# Shaping a nanobody against an archaeal phosphomevalonate dehydratase

The surface that this nanobody covered on its target, an archaeal phosphomevalonate dehydratase, was a largely hydrophobic helical patch bordered by loops and polar side chains. Every structure here was computed, and every outcome reflects a prediction about the interface rather than a measured affinity.

Target sequence: MKAYRIYKAKTLSFIKGVITGSLMVSNEPISFYGDIDVNSGVVVNKRHDLYGRSLKDKVLLIPHSRGSTVGPYILYSLSKRGLAPKAILSCETDTLLAVGCIISDIWYVHDVPRDLLNKRYDGITVKLTADNGTVILEVHNLKGDIF

Starting nanobody: QVQLVESGGGLVQPGGSLRLSCAASGSNFSDNHMGWYRQAPGKQRELVAHISPRGRTYYADSVKGRFTISRDNAKNTVYLQMNSLKPEDTAVYYCNEEDFWSAFAALLGLEVSGSWGQGTQVTVSS

The two are predicted to dock like this:
């Protein structure tokens, strides 16, 4: 039997399908306008816990974003450059970010349980299954962890 | 300059189907979001369906499950397949090319500025 944890979160009702990716965990809110270099897709804020890391193709998990109308435009610019994450997972809901994700072809997942907001899950492969406004997150067991 | 030509409207009985087309010229169509809007007499123009450059779609609740938006980037054309039509769908239908800010505004339910074509009339009546 494979050991893994299942988490439940919410998404937009029209999002349906399955994605798999590497989880990128931050304990800090992210400002897409202030923290990300749009030309590289890399976190350039030296004080951020993701400093130096690329968002490209990641399943990004954050506690929440710092809201702004400019942040969604940065996500759109990243998407056009092929540098955007596959999904943004947030413990809280941000309507402006959600709309930005729709436009940018990024999955926006909200109400993610805070138990998942833990650096030990950083880099773990996750499987997201979305249907009818619900997302099932399968987080595979870490080496040596017992769920 | 951007020119948009809507076609495919007509008179149809309730439960019927129509396929609308929108041909765009003078634009970089494949990089743009496209939207179908409608305006009934005495009402504000509303977003009906939206499609991103990569094919991601959005539908107003009133048409979800009945309408399908699609695009053909080779022909610079966007389509709206309308099934199970109701009298409430009676309106002039317009398409529009949306830059990021126009798409952002439309999805938030705000007024969308831009150039509008003449539209195509859809009438659903027994």
């Amino acid at each position: 039997m494979k050991a893994y944890r299942i988490y439940k979160a919410k998404t937009l009702s029209f999002i349906k399908g399955v994605i798999t990716g590497s989880l990128m965990v931050s304990n800090e809110p992210i400002s897409f306008y202030g923290d990300i270099d749009v030309n590289s897709g890399v976190v350039v804020n030296k004080r951020h816990d993701l400093y130096g890391r690329s968002l490209k193709d990641k399943v990004l998990l954050i506690p929440h974003s710092r809201g702004s109308t400019v942040g969604p435009y940065i996500l759109y610019s990243l998407s056009k450059r092929g540098l955007a994450p596959k999904a943004i997972l947030s413990c809280e809901t941000d309507t402006l970010l959600a709309v930005g994700c729709i436009i940018s072809d990024i999955w926006y997942v909200h109400d993610v349980p805070r138990d998942l907001l833990n650096k030990r899950y950083d880099g773990i492969t996750v499987k997201l299954t979305a249907d009818n406004g619900t997302v099932i997150l399968e987080v595979h067991n870490l080496k040596g962890d017992i769920f | 300059q951007v020119q948009l030509v809507e076609s495919g409207g007509g008179l149809v009985q309730p439960g019927g189907s129509l396929r609308l087309s929108c041909a765009a010229s003078g634009s970089n169509f494949s990089d743009n979001h496209m939207g179908w809007y409608r305006q009934a007499p005495g009402k504000q123009r509303e977003l009906v369906a939206h499609i991103s450059p990569r094919g991601r779609t959005y539908y107003a609740d009133s048409v979800k499950g009945r309408f399908t938006i699609s695009r053909d980037n080779a022909k610079n054309t966007v389509y709206l397949q309308m099934n199970s039509l109701k009298p409430e769908d009676t309106a002039v239908y317009y398409c529009n090319e949306e830059d990021f800010w126009s798409a952002f505004a439309a999805l938030l339910g705000l007024e969308v500025s831009g150039s509008w074509g003449q539209g195509t009339q859809v009438t659903v009546s027994s």

Residues are numbered sequentially along each chain, without an antibody numbering scheme. The binder's CDR3 lay across the target's helical residues P72, Y73, Y76, L96, V99, I102 and I103. Its CDR1 also reached I103, while CDR2 met S79 and the loop residues F14 and D105. Each candidate carried one swap and was compared with the reference, the best design up to that point.

## 1. R54K

The binder's R54, in CDR2, hydrogen-bonded to the target's S79, including its backbone, and packed on D105. With lysine there, predicted affinity increased, and the candidate became the reference. K54 kept the D105 packing but lost the bonds to S79, while the binder's R56 gained a salt bridge with D105. The slimmer lysine may have let its neighbor approach the carboxylate.

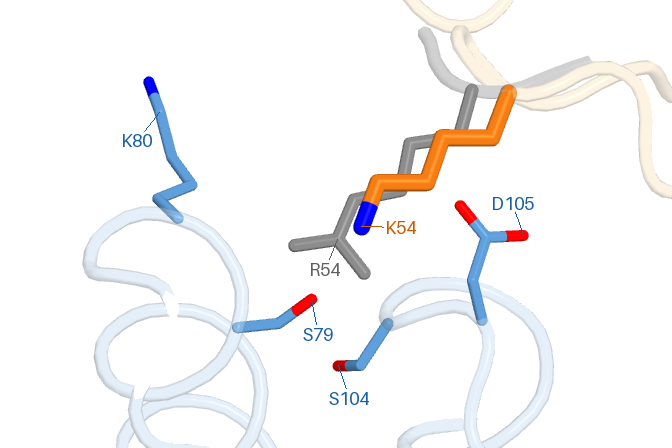
R54K near the target's S79 and D105, with the old side chain gray, the new one orange and target residues blue. Here and below, any dashes link polar atoms that lie close in one sampled model; a bond that most other predictions lack is treated as absent in the text.

## 2. F100Y

In CDR3, the binder's F100 packed on the target's P72, Y73, Y76 and I103. Tyrosine ranked worse and was not kept. Y100 hydrogen-bonded to the backbone of Y73 but no longer packed on P72, and the binder's H33 lost a hydrogen bond it had been making to the backbone of I103. Accommodating the hydroxyl probably shifted the ring, at a cost the new bond did not repay.

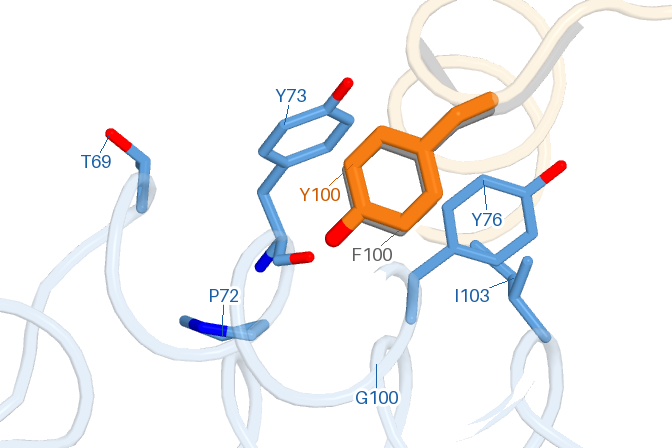
F100Y among the target's P72, Y73, Y76 and I103.

## 3. S52A

The binder's S52, in CDR2, formed a hydrogen bond with the target's D105. The alanine candidate was strongly disfavored by the calculation and was dropped. It could not be placed reliably on the target. Since alanine is serine without its hydroxyl, that small bond probably helped anchor CDR2.

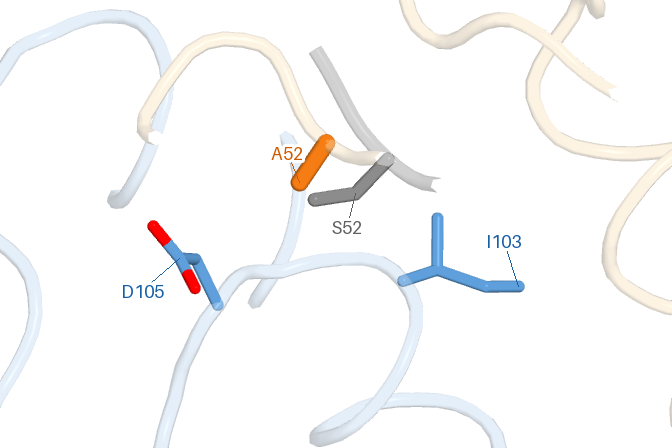
S52A beside the target's I103 and D105.

## 4. F104W

The CDR3 residue F104 rested against the target's T69, P72, L96, V99 and I103. With tryptophan, the nanobody was expected to be a weaker binder, so phenylalanine stayed. No dependable binding arrangement emerged. The larger indole may not have fitted this mostly nonpolar site.

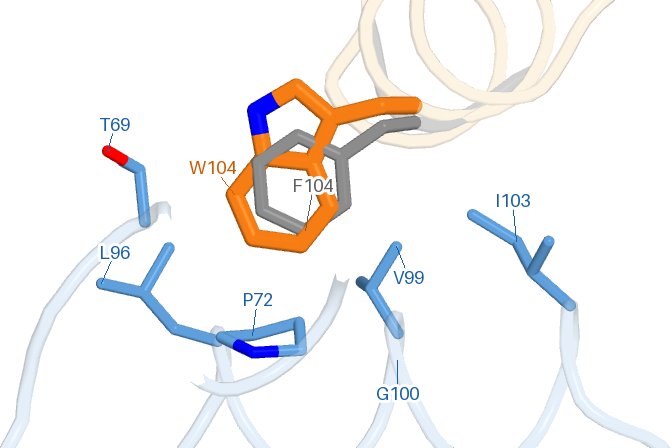
F104W among the target's T69, P72, L96, V99 and I103.

## 5. F100H

Histidine was tried at the binder's F100, whose ring lay against the target's P72, Y73, Y76 and I103. The candidate ranked far lower and was discarded. Its position on the target was uncertain. Histidine is aromatic but smaller and more polar, so, taken with tyrosine, the result suggested a preference for a ring without polar atoms.

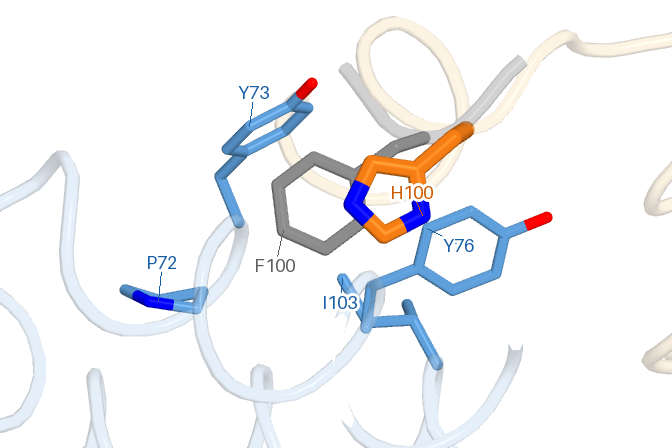
F100H near the target's P72, Y73, Y76 and I103.

## 6. F104L

Leucine replaced the binder's F104, which contacted the target's T69, P72, L96, V99 and I103. Predicted affinity decreased, leaving the reference unchanged. The modelled complex was too uncertain to read contacts from. With both a larger and a smaller hydrophobic residue disfavored, the site appeared to select for phenylalanine's size and flat shape.

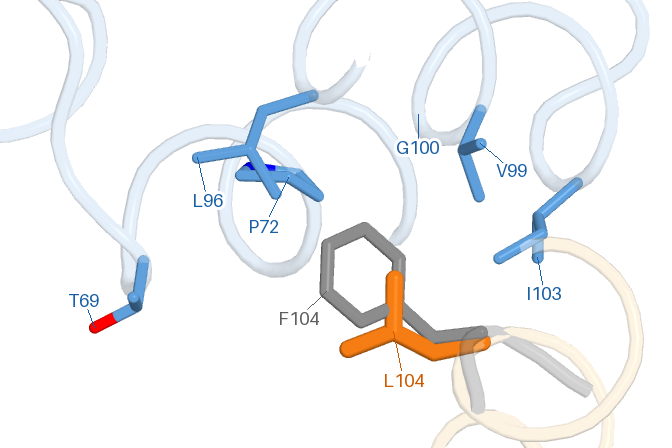
F104L with the target's T69, P72, L96, V99 and I103.

## 7. T57I

The binder's T57, in CDR2, only grazed the target's F14. Isoleucine ranked lower and was not adopted. I57 remained just as marginal to F14, and the salt bridge between the binder's R56 and the target's D105 disappeared. The swap may have disturbed the neighboring residue while adding no useful packing.

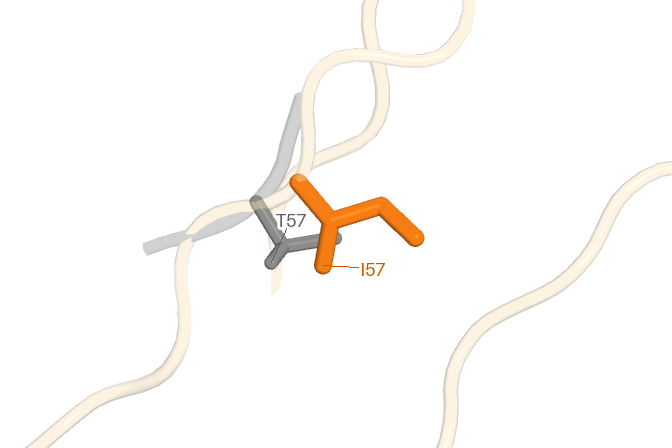
T57I, with no target residue close enough to be drawn.

## 8. H33N

In CDR1, the binder's H33 packed on the target's I103 and hydrogen-bonded to its backbone. Asparagine was favored by the calculation, making R54K+H33N the reference. N33 only brushed Y76 and I103, but the backbone of the binder's D31 gained a hydrogen bond to the target's K80. A smaller side chain may have allowed CDR1 to settle differently, with the benefit appearing away from the swap.

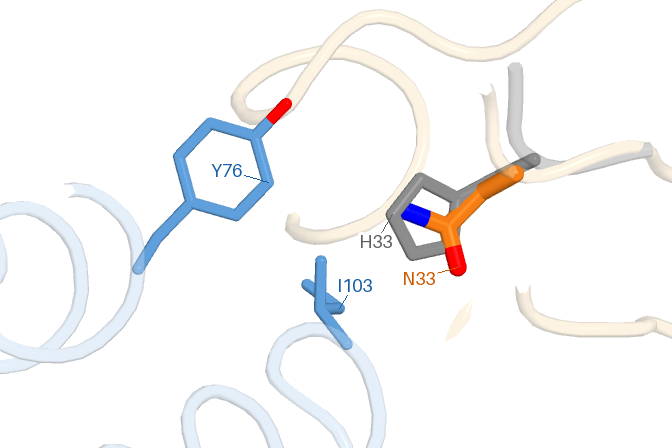
H33N beside the target's Y76 and I103.

## 9. F100D

Aspartate took the place of the binder's F100 and its contacts with the target's P72, Y73, Y76 and I103. Predicted affinity decreased sharply, and the swap was rejected. No credible docking geometry was found. Aspartate removed the ring and brought a charge to a hydrophobic surface, where shedding its water would probably be costly.

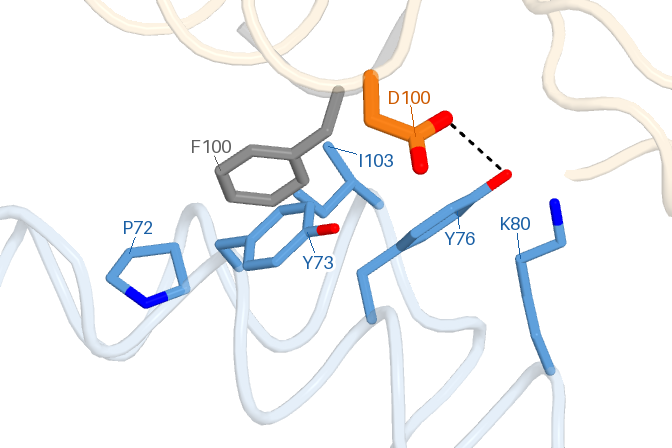
F100D near the target's P72, Y73, Y76, K80 and I103.

## 10. A105K

The binder's A105 lay in CDR3 but had no consistent contact with the target. Lysine left the ranking essentially unchanged and was not carried forward. K105 found no lasting partner either, and presumably pointed into solvent, where a long charged side chain is easily accommodated.

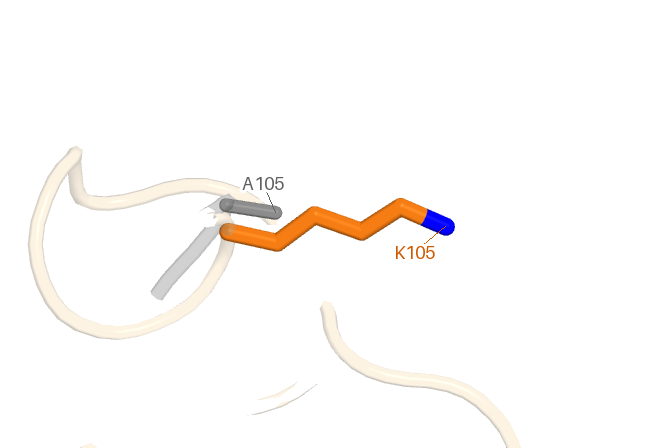
A105K, with no target residue within drawing distance.

## 11. T57R

Arginine was placed at the binder's T57, at the fringe of the target's F14. The candidate ranked about level with the reference, which was retained. R57 also made only glancing contact with F14. Neither replacement had engaged the target, so the earlier penalty for isoleucine was plausibly an indirect effect on the loop.

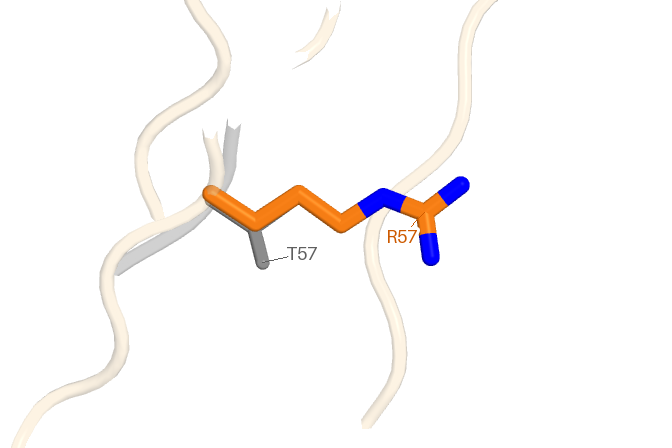
T57R, with no target residue near enough to appear.

## 12. L107A

The binder's L107, in CDR3, packed on the target's V99, I102 and I103. With alanine, the nanobody was expected to be a much weaker binder, and leucine was kept. The prediction gave no trustworthy placement. A methyl group probably could not reach across these branched side chains, leaving hydrophobic surface uncovered.

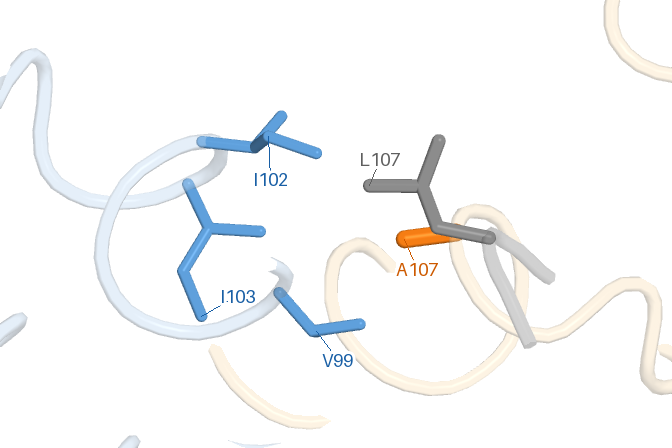
L107A facing the target's V99, I102 and I103.

## 13. Y58A

In CDR2, the binder's Y58 lay against the target's F14. Alanine made little difference to predicted affinity, and the reference stood. A58 had no steady contact with the target, which suggested that the pairing of aromatic rings had contributed little.

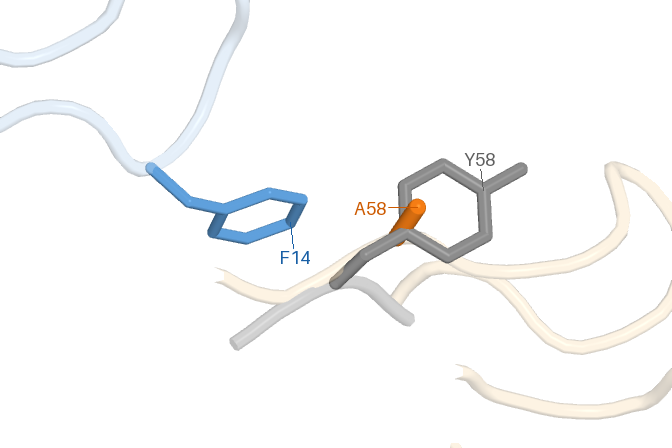
Y58A near the target's F14.

## 14. W101D

The binder's W101, in CDR3, packed on the target's T69 and Y73. The aspartate candidate ranked worse and was set aside. D101 made no persistent contact with the target. Losing the broad indole surface was a likely cause, although this swap could not separate that loss from the added charge.

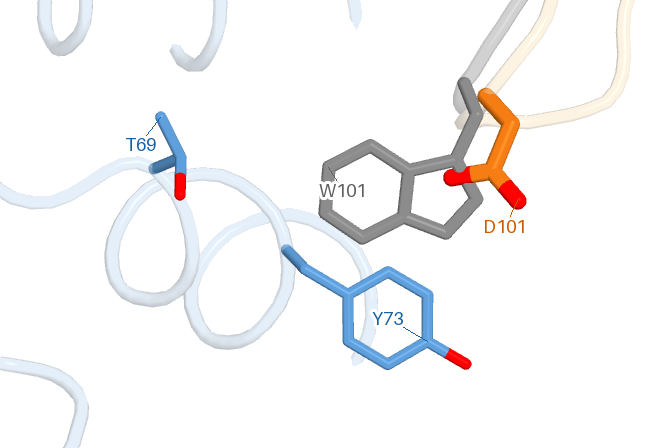
W101D near the target's T69 and Y73.

## 15. Y58W

Tryptophan replaced the binder's Y58, the ring resting on the target's F14. The calculation had no clear preference, so tyrosine remained. W58 kept the F14 contact and also reached I102. Since neither removing nor enlarging the ring mattered much, this position appeared tolerant, and extra contact alone did not ensure a gain.

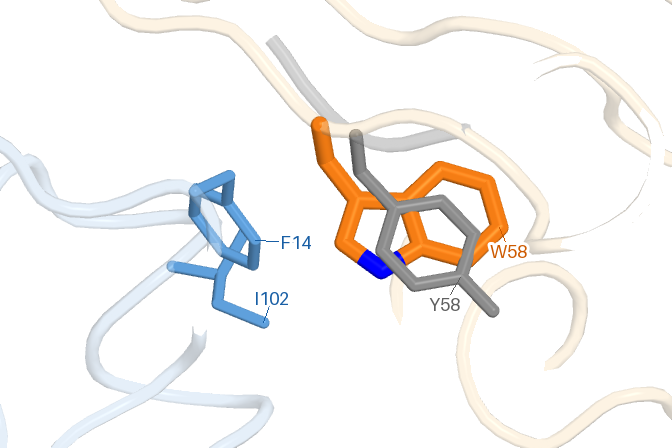
Y58W beside the target's F14 and I102.

## 16. R56M

In the current reference, the binder's R56, in CDR2, packed on the target's D105. With methionine, predicted affinity increased greatly, and the candidate became the reference. M56 packed on I102 and I106 as well as D105. The binder's N33 gained a hydrogen bond to the backbone of I103, and its Y58 switched from F14 to I102. A flexible, uncharged side chain probably suited the isoleucines better than arginine had, letting the adjacent binder residues settle too.

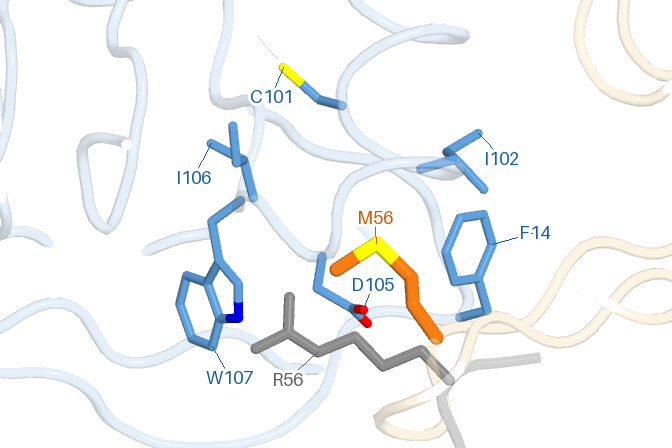
R56M among the target's F14, I102, D105, I106 and W107.

## 17. S113N

The binder's S113, late in CDR3, did not steadily touch the target. Asparagine ranked about the same and was not retained. N113 likewise stayed clear of the interface, as might be expected of an exchange between small polar residues away from the contact surface.

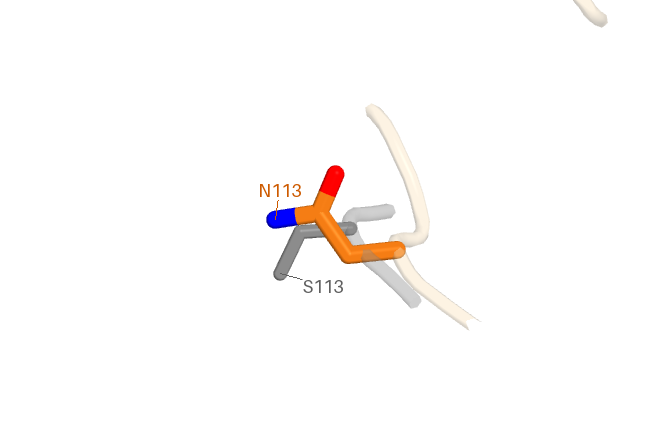
S113N, with no target residue in drawing range.

## What the target wants from a binder

The best design was R54K+H33N+R56M. It ranked far higher than the starting nanobody, and its interface was predicted with confidence.

Final nanobody: QVQLVESGGGLVQPGGSLRLSCAASGSNFSDNNMGWYRQAPGKQRELVAHISPKGMTYYADSVKGRFTISRDNAKNTVYLQMNSLKPEDTAVYYCNEEDFWSAFAALLGLEVSGSWGQGTQVTVSS

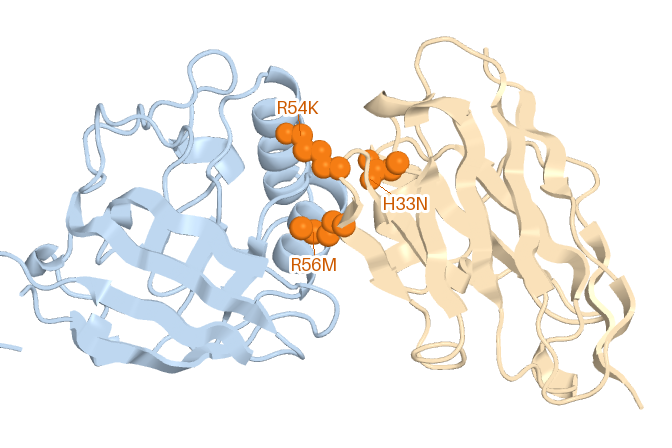
The final complex, with the target pale blue, the binder pale orange and the side chains that differ from the start as orange spheres.

On the target's helical patch, the predictions favored well-fitted hydrophobic side chains from CDR3. The binder needed phenylalanine at 100, against P72, Y73, Y76 and I103, and at 104, against T69, P72, L96, V99 and I103. Leucine was preferred to alanine at 107, over V99 and I103, and tryptophan to aspartate at 101, on Y73. The binder's A103 and L108 also packed on this patch but were never varied.

Around the target's D105, the predictions favored a hydrogen-bonding serine at binder position 52, lysine over arginine at 54, and methionine at 56 to cover I102 and I106. In CDR1 they favored asparagine at 33, which in the final model bonded to the backbone of the target's I103, while the backbone of the binder's D31 bonded to K80.

The changes to avoid, by these calculations, were polar or charged groups at binder position 100, a larger or smaller residue at 104, shortened side chains at 101 and 107, loss of the hydroxyl at 52, and isoleucine at 57. Positions 58, 105 and 113 tolerated the swaps tried but offered no predicted gain.